Target, a DUF2336 domain-containing protein from Litoribrevibacter: MKNNNQNAIEFLTNLSGQPIPEALGKLSSEDVEEVTEYISNIVEQEDAAYAKLFESLAMMMKYVPNFILHQIIPRYVEPAIAAKITRNLNTKQIVGVASGLSVEYISEASIHMEDKVAAAVLDGLKRKLASQVIEHTIKNHPVYALDILLHSHDRFKKEAKEHFKGFEIDPGTLSATRLETFKAVCVF

Starting minibinder, the first template: MRRYSRRDWRRYLRNIRRLARIIARYMMSFFRFGDDDDGDDDNDDFKKALADFFDLLEALFKF

All structures and binding outcomes here are computer predictions, not measurements.

## Design 1: L19I and Y26V

What happens when the binder's first helix takes two β-branched residues, L19I and Y26V?

Prediction: The design is predicted to bind much worse. In the template, L19 lies against target L57, I72 and Y76, and Y26 meets target P65. The variant has no reliable placement, so contacts cannot show which mutation does the damage.

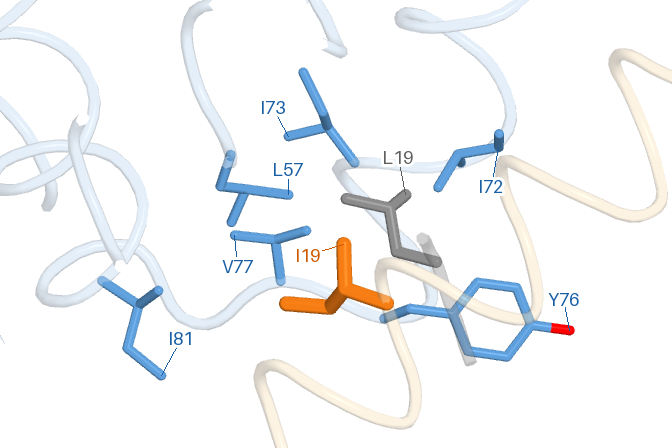
L19I near target L57, I72 and Y76, with the old side chain gray, the new one orange and target residues blue. In every panel, a dashed line is a polar contact in that particular model; a bond that most other predictions lack is treated as absent in the text.

## Design 2: I23L and F63Y

How do two conservative mutations, I23L and F63Y, affect the same template?

Prediction: Predicted affinity is much lower. Binder position 23 keeps target V64 and I72 but loses M60, and the terminal tyrosine lacks the phenylalanine's steady contact with target E46. Binder I16 also leaves target L57. These losses may outweigh the gains around target Y63 and V64.

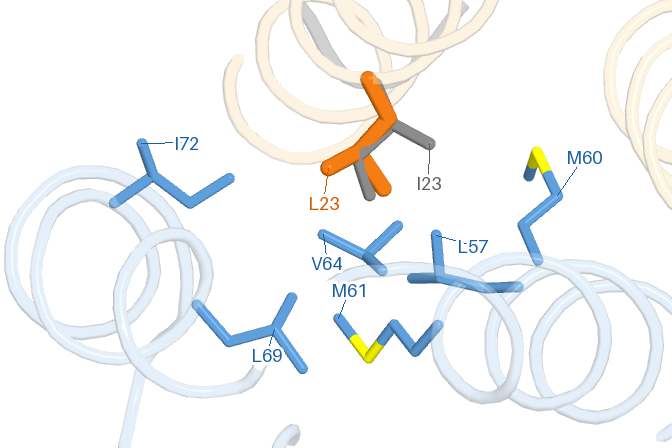
I23L beside target M60, V64 and I72.

## Design 3: Y12F and A20Q

What if Y12F removes a hydroxyl while A20Q adds a longer, polar side chain?

Prediction: Binding is predicted to be far worse. Binder Y12 originally rests on target E78 and I81, while A20 grazes target L57 and M60. Glutamine may fit poorly beside those nonpolar residues, but there is no dependable complex to confirm it.

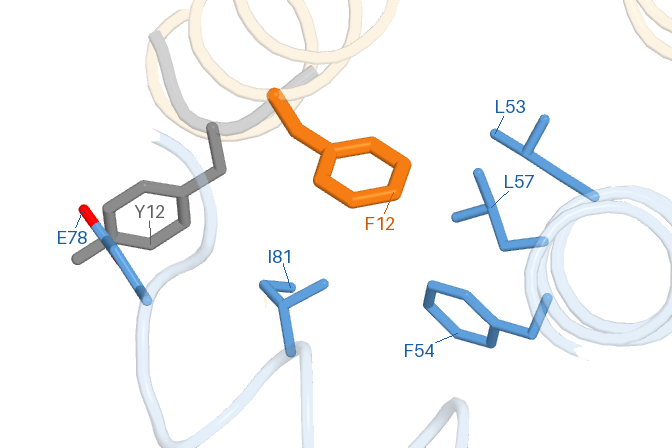
Y12F near target E78 and I81.

## Design 4: I16L and L19F

What comes of reshaping two hydrophobic residues a helical turn apart, with I16L and L19F?

Prediction: Predicted affinity is higher, and this design becomes the template. Binder position 16 trades target L57 for V77 and I81. F19 retains the leucine's contacts with target L57, I72 and Y76 and extends to M61, L69, I73 and V77. The larger ring plausibly fills this hydrophobic pocket more fully, although either mutation could contribute.

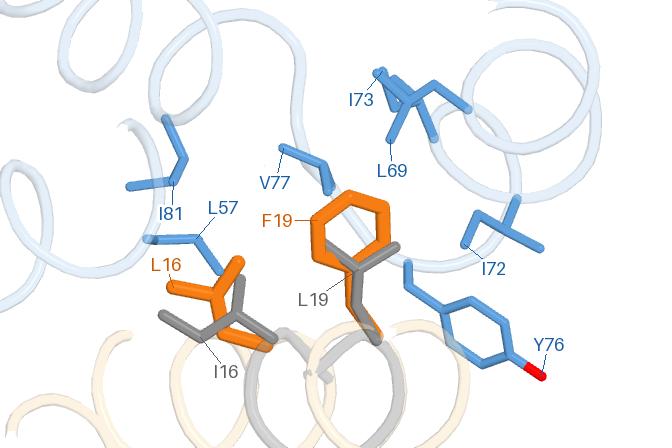
I16L and L19F among target L57, I72, Y76, V77 and I81.

## Design 5: I23E and M27A

How does the new template respond to a charge from I23E and a shorter side chain from M27A?

Prediction: It is predicted to bind much worse, and no trustworthy pose emerges. In the template, I23 touches target V64, and M27 covers target Y63 and V64. Burying glutamate there is probably costly, while alanine offers less surface for packing.

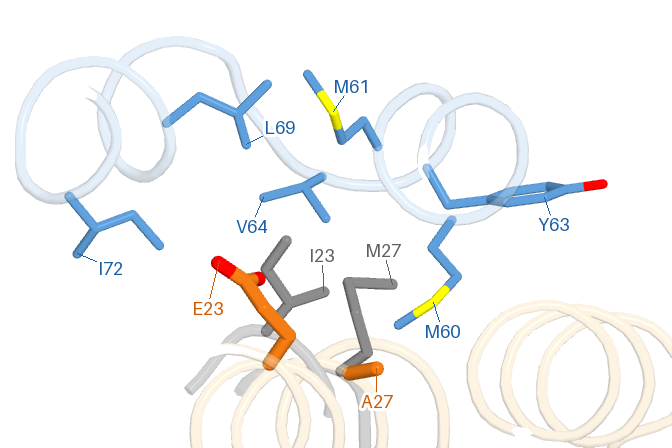
I23E and M27A laid onto the template's pose, near target M60, Y63 and V64.

## Design 6: F19Q and F63H

What follows when two phenylalanines turn more polar through F19Q and F63H?

Prediction: Predicted affinity is far lower. Binder F19 sits in the pocket around target L57, I72 and V77, and F63 leans on target E46. Replacing the pocket's ring with an amide seems the likelier cause, but the mutations come together and the variant's placement is uncertain.

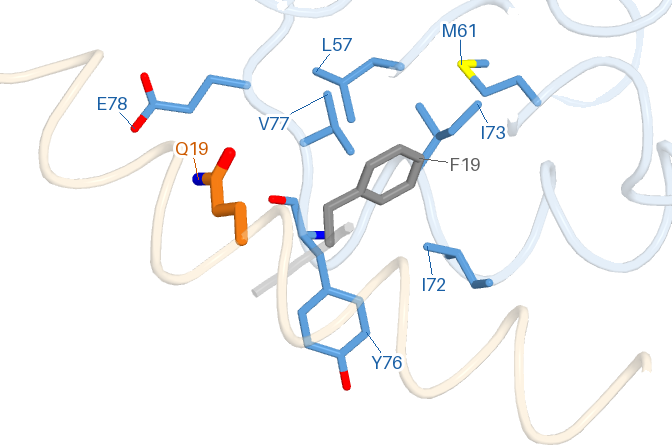
F19Q among target L57, M61, I72, Y76 and V77.

## Design 7: Y12P and A49K

What is the effect of Y12P in the first helix together with A49K in the second?

Prediction: This pair is predicted to bind much worse. Binder P12 keeps target E78 but loses I81, while K49 firms up alanine's faint contact with target M59. Binder W9 also loses target Y50 and F54, and L16 loses target V77. Proline cannot donate a backbone hydrogen bond, so it may distort this stretch of helix.

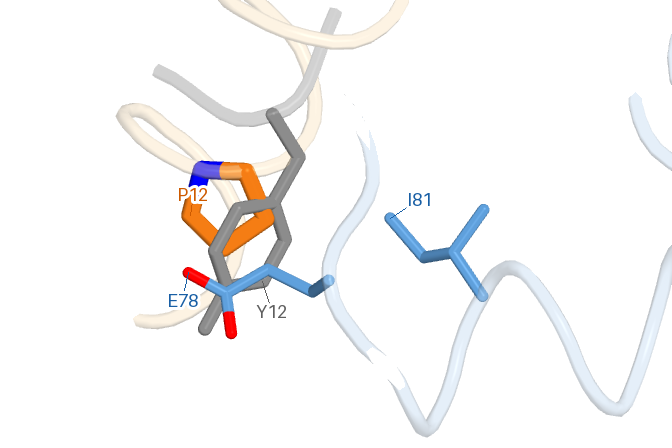
Y12P beside target E78 and I81.

## Design 8: L56A and L60N

Does replacing two leucines in the second helix, through L56A and L60N, make a difference?

Prediction: Predicted affinity is about the same, and the template stays. Binder A56 still reaches target K52 and L53, whereas N60 keeps target A49 but gives up Y50 and L53. New contacts, including a backbone hydrogen bond from binder F53 to target S56, may compensate.

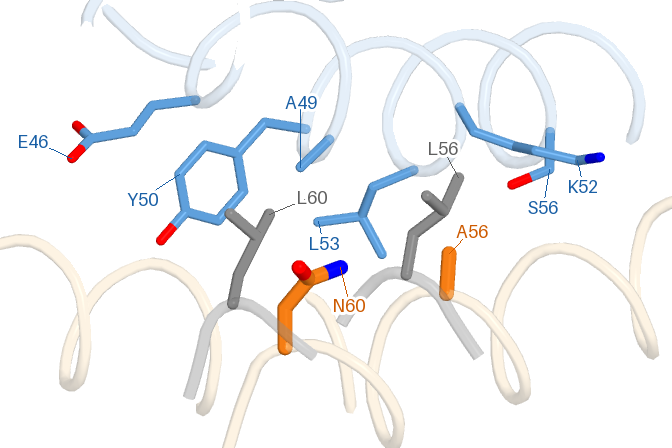
L56A and L60N facing target A49, Y50, K52 and L53.

## Design 9: L16V and F53M

What if L16V shortens one side chain and F53M swaps a ring for a flexible chain?

Prediction: The result is a much lower predicted affinity. In the template, L16 contacts target V77 and I81, and F53 spans target L53, L57 and M60. Packing may suffer on both binder helices, though the variant yields no reliable structure to check.

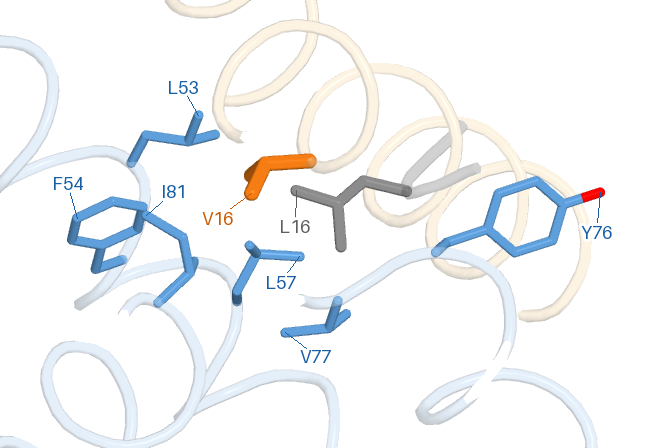
L16V near target L57, V77 and I81.

## Design 10: I22V and F53A

How does the binder fare when I22V and F53A trim a side chain on each helix?

Prediction: It is predicted to bind about as well, so the template is kept. Binder V22 preserves the contacts with target I72 and Y76. A53 only skims target L53, L57 and M60, while binder I23 gains target M60 and I72. The ring at position 53 appears dispensable in this setting.

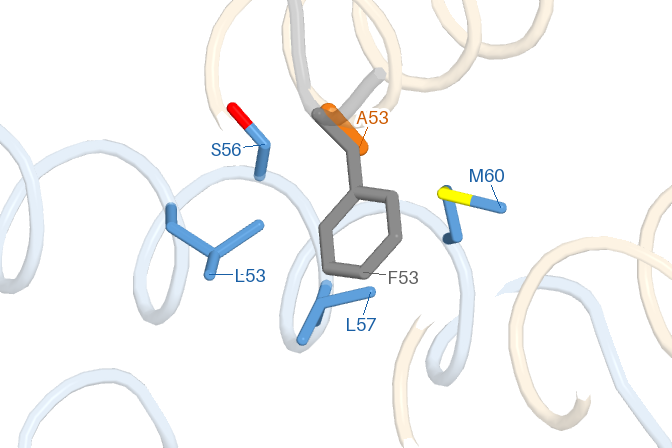
F53A opposite target L53, S56, L57 and M60.

## Design 11: Y4F and Y12L

What happens when two tyrosines become nonpolar residues, with Y4F and Y12L?

Prediction: Predicted affinity hardly changes, and neither mutation is kept. Binder position 4 moves from brushing target A80 and K84 to resting on I81. L12 meets target E78 and I81 as tyrosine does, suggesting that this position needs no aromatic ring.

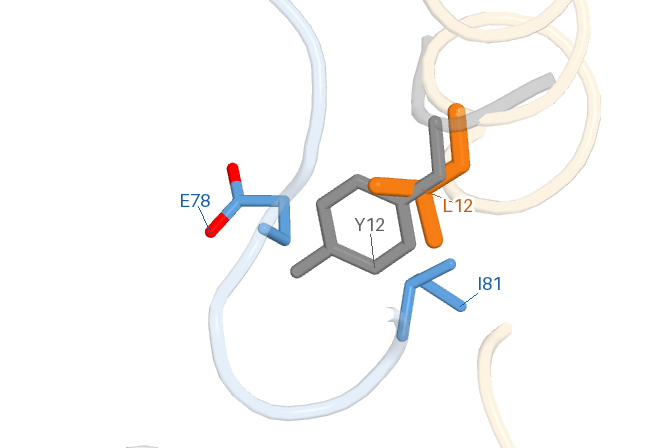
Y12L beside target E78 and I81.

## Design 12: L16V and L60F

What does L16V do when paired with the bulkier L60F?

Prediction: The design is predicted to bind worse. Binder V16 loses target V77 and only grazes I81, while F60 meets the same target A49, Y50 and L53 as leucine. The salt bridge from binder R11 to target E78 also disappears. Both designs with V16 lose ground, so valine may be too short here, though it is never tested alone.

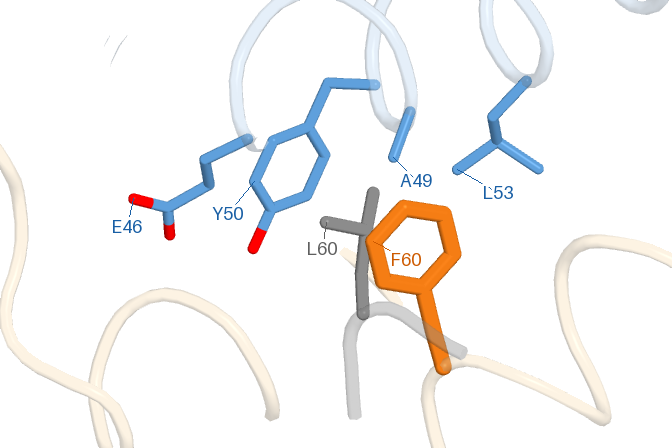
L60F facing target A49, Y50 and L53.

## Design 13: I23L and F53R

How does I23L combine with a positive charge from F53R?

Prediction: Predicted affinity is lower. Binder L23 adds target L57, M60 and M61 to its V64 contact. R53 keeps target L53 and hydrogen-bonds to S56, but loses L57 and M60 and lies against the positively charged K52. That repulsion, along with binder F19 leaving target L57 and the loss of the R11 salt bridge, may outweigh the added packing.

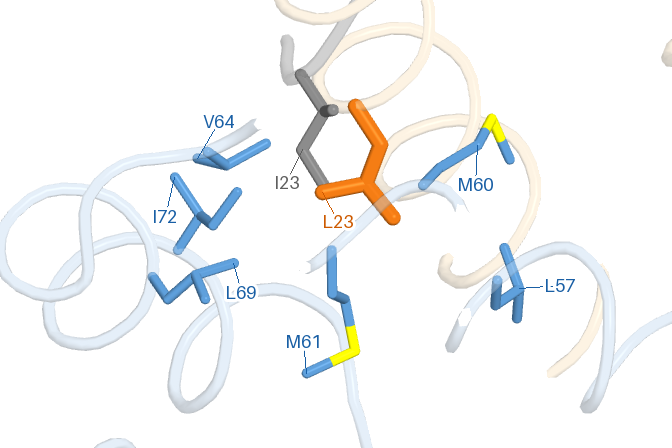
I23L among target L57, M60, M61 and V64.

## Design 14: Y12K and L56A

What if Y12K introduces a positive charge while L56A shrinks a leucine?

Prediction: The design is predicted to bind better and becomes the template. Binder K12 keeps tyrosine's contacts with target E78 and I81 and adds a salt bridge to E78. A56 still touches target K52 and L53, and binder D52 now meets K52 too. Since L56A also appears in the neutral design 8, the new charge pair is a plausible cause, though it is not isolated.

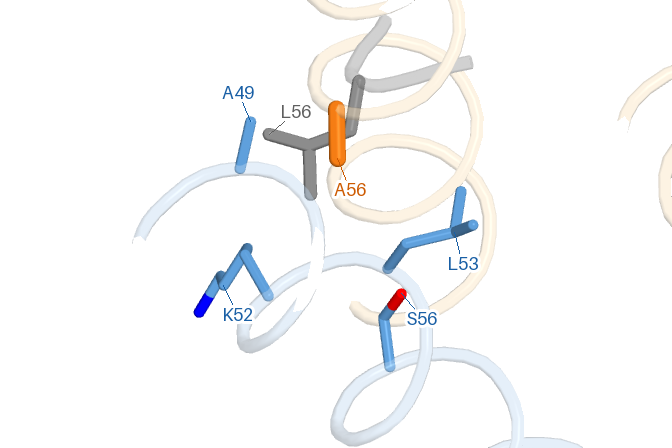
L56A beside target K52, L53 and S56.

## Design 15: I22L and A59K

What results from moving a branch point with I22L and adding a lysine with A59K?

Prediction: Predicted affinity is essentially unchanged, and the template stands. Binder L22 lies against target I72 and Y76, as isoleucine does. Position 59 hardly reaches target A49 with either side chain, which may explain why the charge is tolerated.

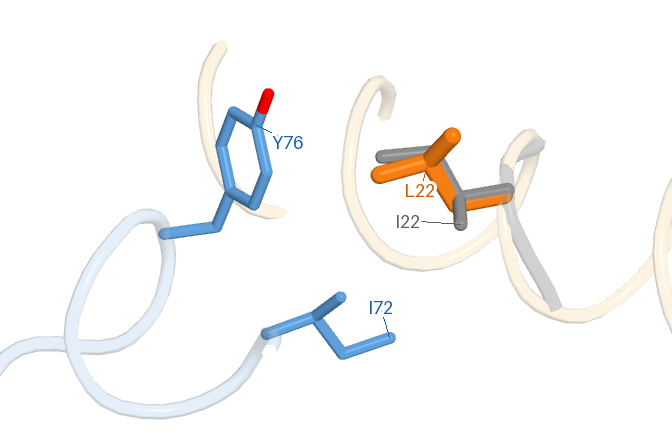
I22L beside target I72 and Y76.

## What this target wants

The best design overall is design 14, which carries Y12K, I16L, L19F and L56A and is predicted to bind better than the start.

Final sequence: MRRYSRRDWRRKLRNLRRFARIIARYMMSFFRFGDDDDGDDDNDDFKKALADFFDALEALFKF

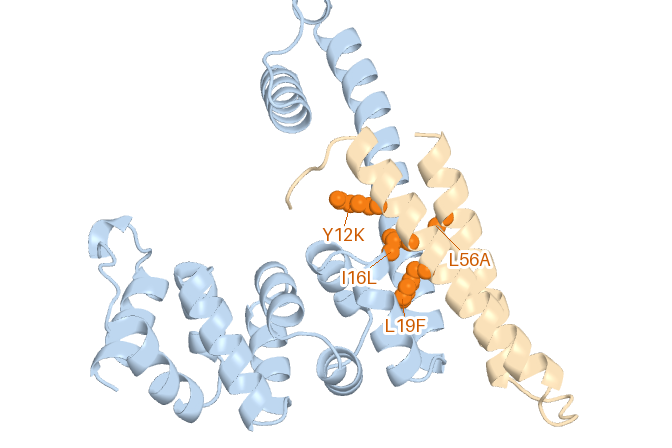
The final complex, with the target pale blue, the binder pale orange and the side chains of Y12K, I16L, L19F and L56A as orange spheres.

The predictions favor a hydrophobic face on the binder's first helix. At its center, F19 fills the pocket of target L57, M61, I72, I73, Y76 and V77, while L16 reaches target V77 and I81. To one side, binder W9 lies on target Y50 and F54, and K12 pairs with target E78. To the other, binder I23 and M27 cover the patch around target M60, Y63 and V64.

The second helix covers target A49 to Y63 and appears more forgiving. In the combinations tried, it accepts alanine at binder position 53 or 56 and asparagine at 60. Position 22 on the first helix likewise takes isoleucine, valine or leucine.

The predictions disfavor polar residues at binder positions 19 and 23, leucine at 23, valine at 16, proline at 12 and a positive charge at 53, beside target K52. Because every mutation is tested with a partner, each of these preferences remains an inference.